Substitutions in a nanobody against a Halorubrum DUF7344 protein

The target, a DUF7344 domain-containing protein from Halorubrum, or possibly one domain of it: MTAIQPTLWSRDNSVRLTVEDAVSVITNSRRRHIITLIEDRDEKMNVGELAEAIAAIEANKEIPEVSSEERKNVYIALTQLHLETLEESGAVTYHERSKHVDRGDTTSGLAQLIRHFESVCETETGNE

The starting nanobody: EVQLVESGGGLVQAGGSLRLSCVASGIDDGLGDMAWYRQPPGNERDWVATIDDKGAYYADSVKGRFTVSRDNAKNTLYLQMNSLEPEDTATYYCWDIFRVIWGQGTLVTVSS

The predicted pose of the binder on its target:
């Protein structure tokens, strides 16, 4: 039996998303970075650690070089906007009271989709 | 450089109380979101409590017995621990969520 999955690519990741929902989640570069970081981890991440890693990526810096203001700005955006959006799609599990983030049901599928787009799309990060 | 120093640990009988302090030095924009963790002997660090601008949150195992608070004028985080039980025996750490910094820990031992 060689059936094609109707809503997700070939990885068996248990929870389906519509194309529209998947695109909506990953259109934002910060959310793409969040999903990739969570997928690469074996354990849940503290939101502060996640914010630090995202800030480092966005600023093209090593983690020790990230300023307190850069971390704070990302931290606020995560807790007020992105983590709720990602949780609603199953892209993460957000433990709001303990400030931890873990994999969700769609993390692996979305990460696979992101990496596929990166392999066939041009990078928008330039020196400009 | 920001540093966190916990104090207030010690030996206490079951049913007793302790108040832990965590003093932050080297900050100029106040405490932000803060947490308490504990590491029982031979175990991993477990979340205990978090305080943010919206309120305070607790692990089920300590809810109703522990109270987290902060005093930004003194850059100090507190954990009031009441009705202590032997299973509360652990090294307690404060965690600065924004700055990703741990304190050195203070040992609490609850004897029966």
């Amino acid at each position: 039996m060689t059936a094609i999955q109707p809503t997700l690519w070939s990885r068996d990741n248990s929870v389906r998303l519509t194309v529209e929902d998947a695109v909506s989640v990953i259109t934002n570069s910060r959310r793409r970075h969040i999903i990739t970081l969570i997928e690469d981890r074996d354990e849940k991440m503290n939101v502060g650690e996640l914010a630090e890693a995202i800030a480092a990526i966005e600023a093209n810096k090593e983690i020790p070089e990230v300023s307190s203001e850069e971390r704070k700005n990302v931290y606020i955006a995560l807790t007020q906007l992105h983590l709720e959006t990602l949780e609603e799609s199953g892209a993460v599990t957000y433990h709001e009271r303990s400030k931890h983030v873990d994999r969700g049901d769609t993390t692996s599928g979305l990460a696979q989709l992101i990496r596929h787009f990166e392999s066939v799309c041009e990078t928008e990060t330039g020196n400009e | 450089e920001v540093q966190l120093v916990e104090s207030g640990g010690g030996l206490v009988q079951a049913g007793g109380s302790l108040r832990l302090s965590c003093v932050a030095s080297g900050i100029d924009d106040g405490l932000g979101d803060m947490a308490w963790y504990r590491q029982p002997p031979g175990n991993e660090r477990d979340w205990v409590a978090t305080i943010d601008d919206k309120g305070a949150y607790y692990a089920d195992s300590v809810k109703g017995r522990f109270t987290v608070s902060r005093d930004n004028a003194k850059n100090t985080l507190y954990l009031q621990m009441n009705s202590l039980e032997p299973e509360d025996t652990a090294t307690y750490y404060c965690w600065d969520i924004f700055r990703v910094i741990w304190g050195q820990g203070t040992l609490v031992t609850v004897s029966s």

Numbering runs sequentially along each chain, without an antibody scheme. The target's site combines helical residues (Gly48, Glu49, Glu52, Ser68, Arg71, Lys72, Tyr75, Ile76), loop residues (Asn46, Arg97, Ser98) and strand residues (Lys99, His100). The nanobody's CDR3 lies mainly against the helices, CDR1 reaches target Tyr75, and CDR2 and the framework cover target residues 97 to 100.

All structures and outcomes here come from computational prediction, not from an assay. Each variant is built on and compared with the template, the best design so far. Substitutions are always in the nanobody.

1. The Thr50Ser and Ile97Val changes are predicted to hurt binding. In CDR2, Ser50 keeps the hydrogen bond to the backbone of target Arg97, and in CDR3, Val97 still meets target Tyr75 and Lys99. Each side chain loses a methyl group, so looser packing is a possible cause.

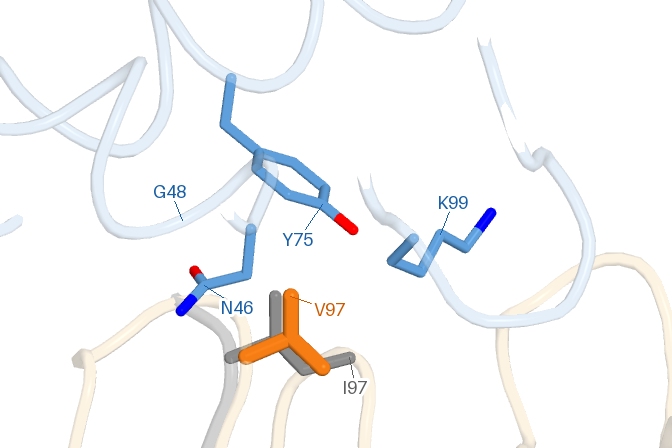
Ile97Val beside target Tyr75 and Lys99, with the old side chain gray, the new one orange and target residues blue. The close-ups each come from a single predicted structure, whose polar contacts are dashed; the text counts only contacts that most of the models share.

2. Computed for Asp52Gln and Phe98Asn: much weaker binding. In the template, CDR2's Asp52 forms a salt bridge with target Lys99, and CDR3's Phe98 rests against target Tyr75. The variant gives up both the charge and the ring, and cannot be placed reliably on the target.

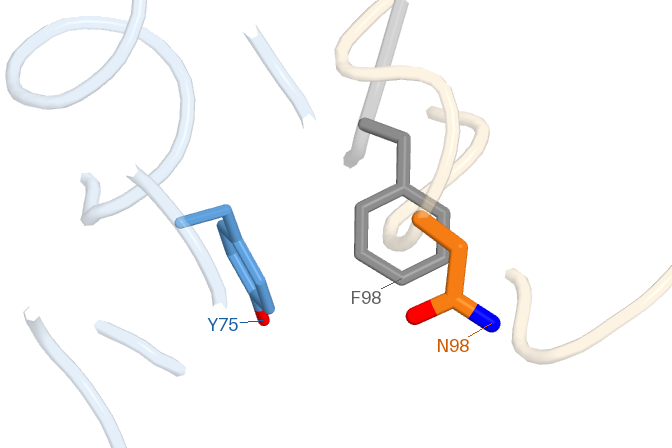
Phe98Asn with target Tyr75.

3. Binding with Gly30Asp and Gly32Leu is predicted to improve. Neither CDR1 glycine had a lasting target contact; Asp30 has none either, and Leu32 only grazes target Lys72. Nanobody Phe98 gains contact with target Arg71, while framework Tyr37 loses target His100. The contacts explain little, though replacing glycines may stiffen the loop. This variant becomes the template.

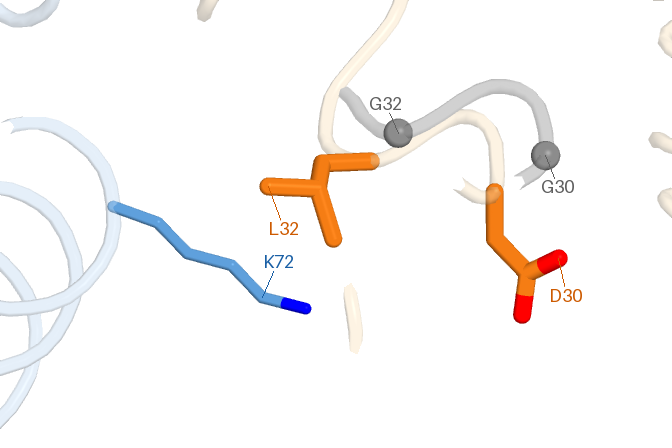
Gly32Leu and Gly30Asp with target Lys72.

4. The Tyr57His and Val100Ser changes hurt predicted binding. CDR2's His57 still lies against target Arg97, with a smaller ring. CDR3's Ser100 trades valine's packing against target Gly48 and Glu49 for hydrogen bonds to target Arg71 and the Glu49 backbone. Such bonds compete with water and may not repay the lost nonpolar surface.

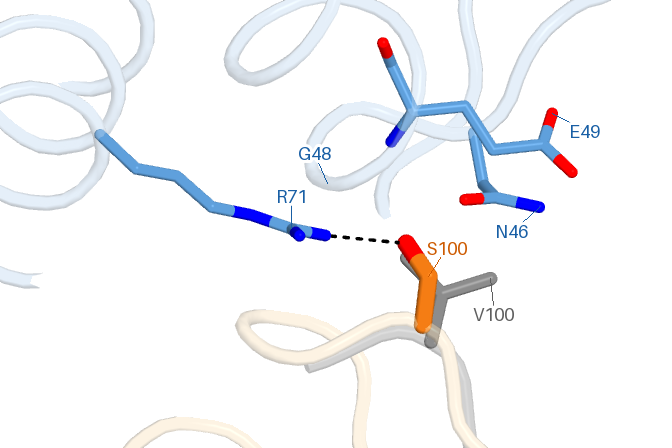
Val100Ser near target Gly48, Glu49 and Arg71.

5. Computed for Ile97Val and Phe98Tyr: weaker binding. Val97 keeps isoleucine's partners, but Tyr98 loses target Lys72 while retaining Arg71 and Tyr75, and nanobody Val100 loses target Glu49. Both variants with Val97 fare worse, hinting that this position needs bulk.

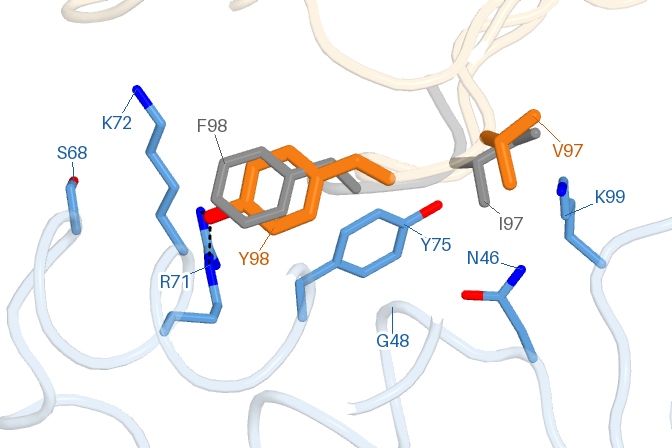
Phe98Tyr and Ile97Val near target Arg71, Lys72, Tyr75 and Lys99.

6. Binding with Phe98Tyr and Arg99Tyr is predicted to worsen sharply. Tyr98 keeps phenylalanine's contacts and adds a hydrogen bond to the backbone of target Ser68. Next along CDR3, Arg99 only brushed target Arg71, and Tyr99 only brushes that residue and Ser68. These contacts do not account for the drop.

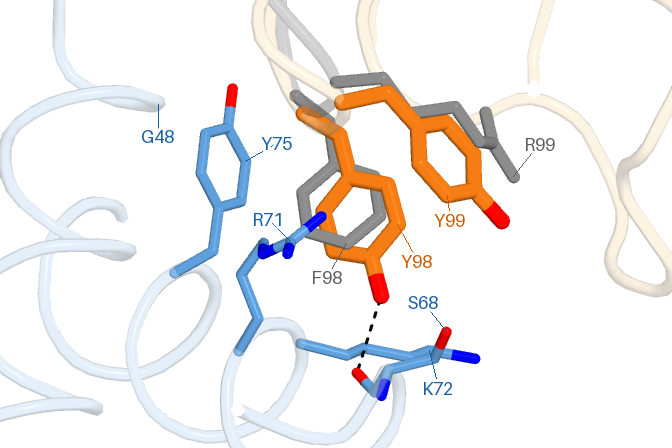
Phe98Tyr and Arg99Tyr near target Ser68, Arg71, Lys72 and Tyr75.

7. The Thr50Ser and Tyr57Asp changes are predicted to hurt binding badly. Ser50 preserves its hydrogen bond, and Asp57 gains a salt bridge with target Arg97. A broad ring may suit that arginine's flat guanidinium group better than a short acid does.

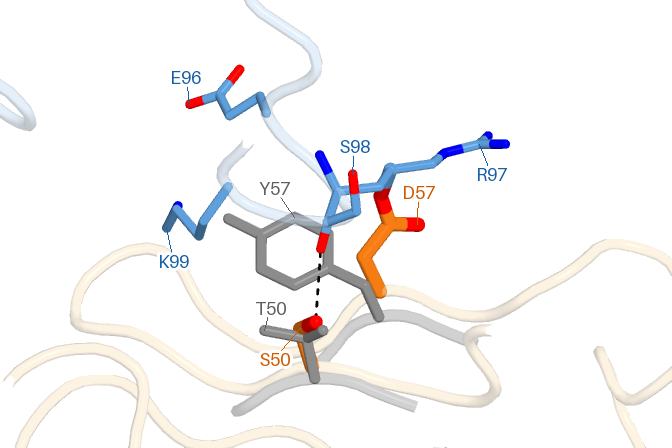
Thr50Ser and Tyr57Asp near target Glu96, Arg97 and Lys99.

8. Computed for Tyr58Asp and Ile97Phe: tighter binding. CDR2's Tyr58 hardly reached target Arg97, whereas Asp58 hydrogen-bonds to it through its backbone, and nanobody Lys63 no longer sits near that like charge. Phe97 adds target Asn46 to its contacts with Tyr75 and Lys99, plausibly filling the space better. Nanobody Asp33 gains a salt bridge with target Lys99, and Tyr37 recovers target His100. Both substitutions enter the template.

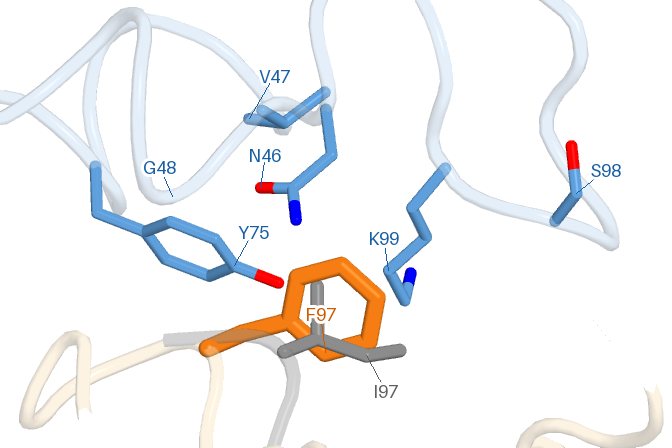
Ile97Phe among target Asn46, Tyr75 and Lys99.

9. Binding with Trp95Phe and Arg99Glu is predicted to improve. CDR3's Phe95 keeps target Asn46 but gives up Glu49. Where Arg99 brought a positive charge toward a positive patch, Glu99 forms salt bridges with target Arg71 and Lys72 and hydrogen bonds with Ser68 and Arg71. Nanobody Phe98 also reaches target Ile76. Charge matching is the likely reason, though it is not isolated, and both substitutions are carried forward.

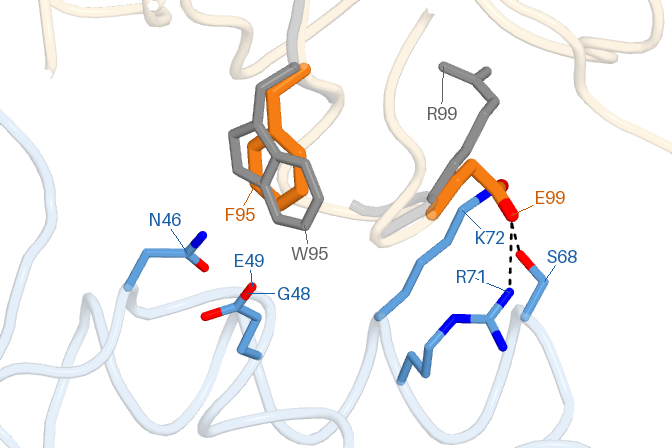
Arg99Glu and Trp95Phe near target Asn46, Ser68, Arg71 and Lys72.

10. The Asp30Gly and Thr50Ala changes are about neutral for predicted binding. Position 30 remains without a stable contact. Ala50 loses threonine's contact with target Lys99 and its hydrogen bond to target Arg97, suggesting that both are dispensable. The template stays unchanged.

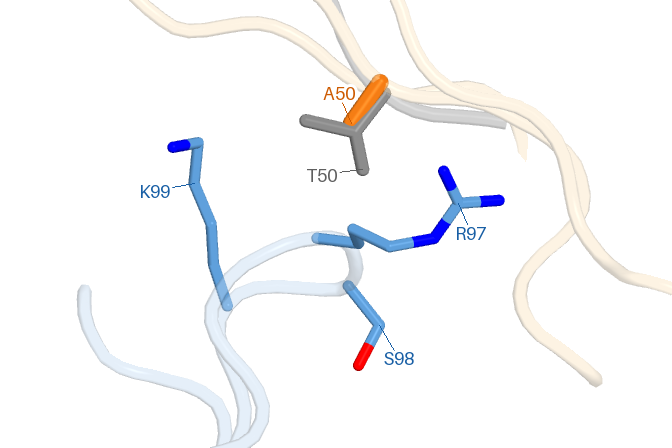
Thr50Ala near target Arg97, Ser98 and Lys99.

11. Computed for Tyr57Gln and Val100Arg: much weaker binding. Gln57 still touches target Arg97, but without a ring. Arg100 gains a salt bridge with target Glu52 and loses valine's contact with target Arg71, whose charge may repel it. Framework Tyr37 also parts from target His100.

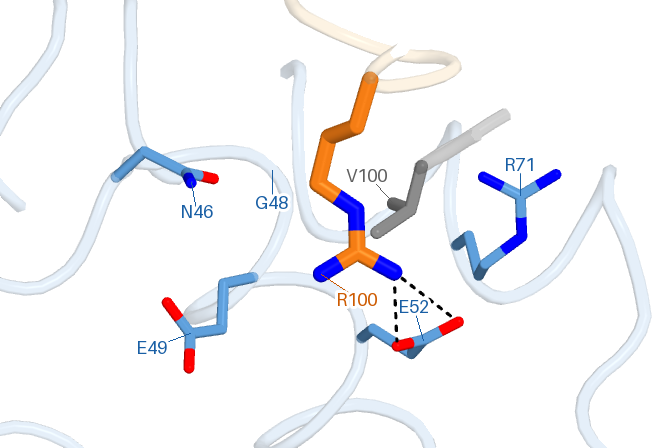
Val100Arg near target Gly48, Glu49, Glu52 and Arg71.

12. Binding with Asp33Arg and Asp52Glu is predicted to worsen. CDR1's Arg33 still leans on target Tyr75 but loses aspartate's hydrogen bond to it and the salt bridge with target Lys99. The longer Glu52 of the nanobody keeps its bridge to that lysine but no longer nestles against it. The lysine seems to favor two short acids.

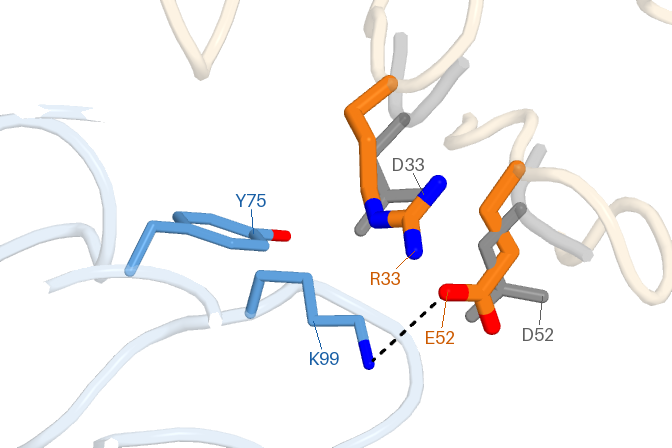
Asp33Arg and Asp52Glu with target Tyr75 and Lys99.

13. The Thr50Asp and Val100Arg changes hurt predicted binding severely. Asp50 swaps threonine's hydrogen bond for a salt bridge with target Arg97, and Arg100 again pairs with target Glu52. The nanobody shifts, however, losing the bridge from Asp33 to target Lys99 and the contact of Tyr37 with target His100. The new ion pairs apparently cost the existing fit.

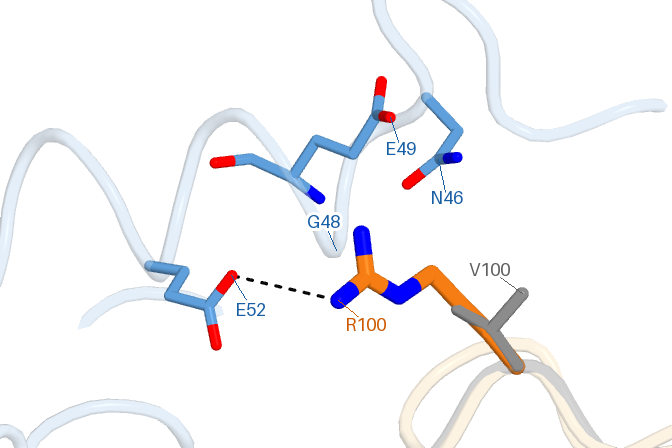
Val100Arg near target Asn46, Glu49 and Glu52, with the old binder laid onto the new pose.

14. Computed for Phe97Asp and Glu99Arg: far weaker binding. Asp97 hydrogen-bonds to target Tyr75 and the Gly48 backbone, but puts a charge where a ring was packed. Arg99 loses glutamate's bonds to target Ser68, Arg71 and Lys72 and restores a like charge there. Either could be costly.

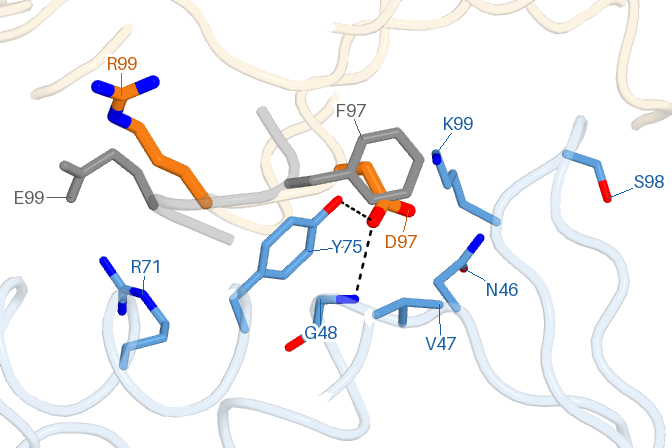
Phe97Asp and Glu99Arg near target Gly48, Arg71, Tyr75 and Lys99.

15. Binding with Asp33Tyr and Phe95Leu is predicted to worsen. Tyr33 lies against target Tyr75 and Ile76 but forfeits aspartate's hydrogen bond and salt bridge. Leu95 scarcely reaches target Asn46, and nanobody Glu99 loses its bridge to target Lys72. The added aromatic contact seems insufficient to cover these losses.

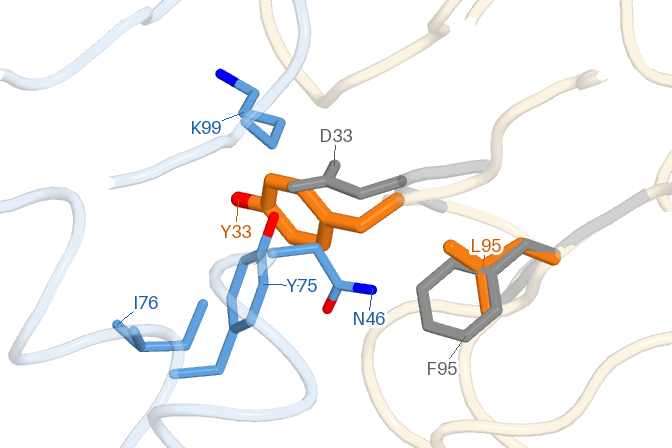
Asp33Tyr and Phe95Leu near target Asn46, Tyr75, Ile76 and Lys99.

16. The Phe97Asn and Glu99Asn changes are predicted to hurt binding greatly. Asn97 hydrogen-bonds to target Asn46 and still meets Tyr75 and Lys99, with less surface. Asn99 makes only faint contact with target Ser68 and Arg71, and no salt bridges. Neutral amides appear unable to stand in for the ring and acid together.

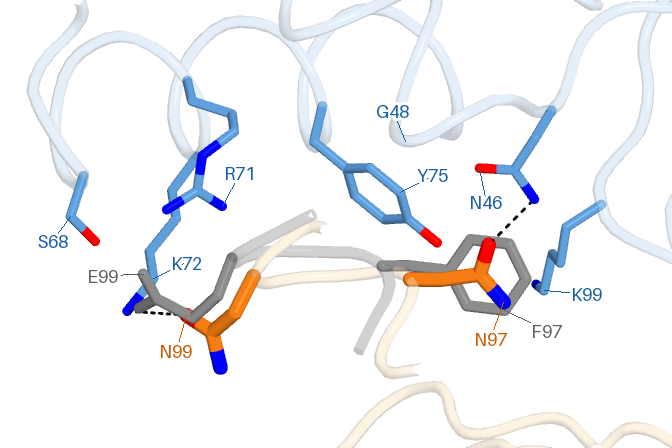
Phe97Asn and Glu99Asn near target Asn46, Arg71, Lys72 and Tyr75.

17. Computed for Asp52Gln and Tyr57Phe: much weaker binding. Gln52 reduces the salt bridge with target Lys99 to a hydrogen bond, while Phe57 keeps tyrosine's contact with target Arg97. The missing charge is the likelier cause, although nanobody Phe97 also loses target Asn46.

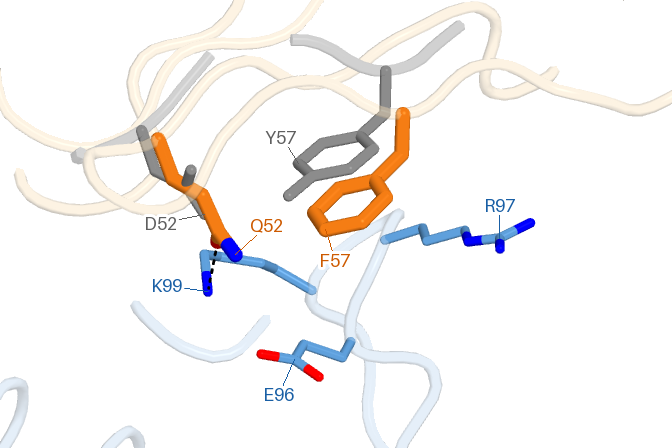
Asp52Gln and Tyr57Phe near target Arg97 and Lys99.

18. Binding with Tyr57Phe and Phe98Tyr is predicted to hold roughly steady. Phe57 stays against target Arg97, and Tyr98 keeps target Lys72, Tyr75 and Ile76. The rings seem to matter more than the hydroxyls, which further implicates Asp52Gln in the previous variant. The template is retained.

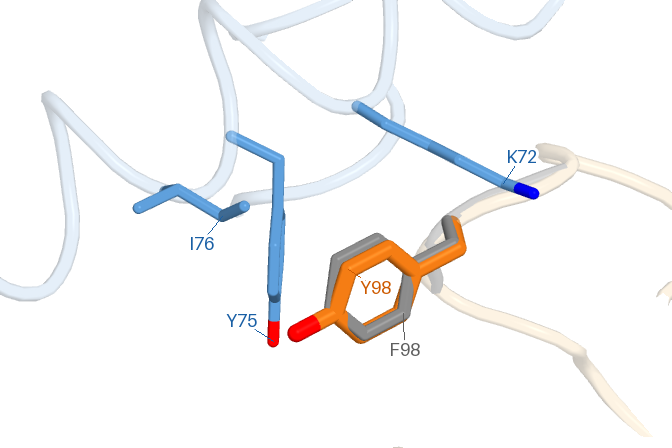
Phe98Tyr with target Lys72, Tyr75 and Ile76.

19. The Tyr57Glu and Phe95Ser changes hurt predicted binding severely. They remove the rings that met target Arg97 and Asn46, and no dependable binding geometry emerges, so the new contacts cannot be read.

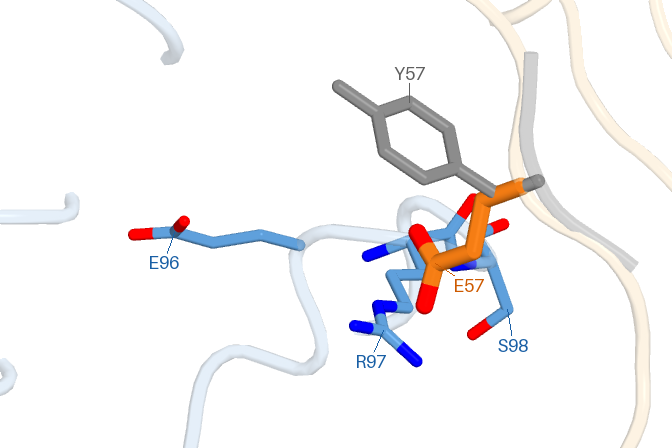
Tyr57Glu near target Glu96, Arg97 and Ser98, with the variant laid onto the earlier design's pose.

The best design is variant 9, carrying Gly30Asp, Gly32Leu, Tyr58Asp, Trp95Phe, Ile97Phe and Arg99Glu. Its interface is modelled with confidence, and its predicted binding is far better than that of the starting nanobody.

Its sequence: EVQLVESGGGLVQAGGSLRLSCVASGIDDDLLDMAWYRQPPGNERDWVATIDDKGAYDADSVKGRFTVSRDNAKNTLYLQMNSLEPEDTATYYCFDFFEVIWGQGTLVTVSS

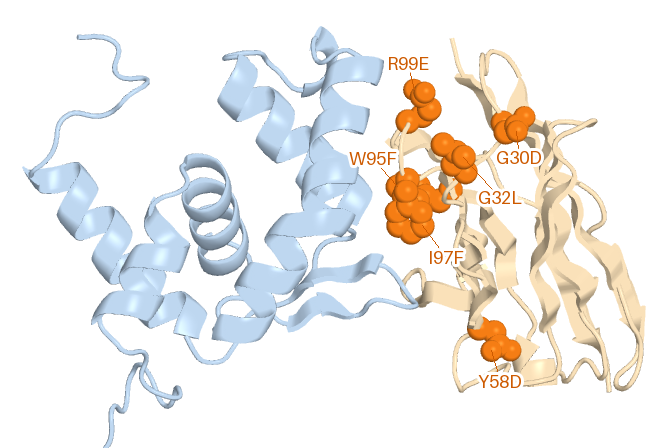
The whole final complex, with the target pale blue, the binder pale orange and side chains that differ from the start as orange spheres.

Because substitutions came in pairs, preferences at single positions are inferences. The predictions favor acids facing the target's lysines and its Arg71: nanobody Asp33 and Asp52 at target Lys99, and Glu99 at target Arg71 and Lys72. They favor rings for packing: nanobody Phe97 among target Asn46, Tyr75 and Lys99, Phe95 at target Asn46, Phe or Tyr at 98 along target Lys72, Tyr75 and Ile76, and Tyr or Phe at 57 against target Arg97. A compact, nonpolar valine suits nanobody position 100, while framework Tyr37 and Trp47 cover the target around His100. Nanobody positions 30 and 50 look less demanding, accepting glycine and alanine respectively.

The predictions disfavor removing those acids, shrinking position 97, or trading the rings or Val100 for polar or charged side chains. On this target, a new salt bridge or hydrogen bond gained at the expense of packing repeatedly accompanies weaker predicted binding.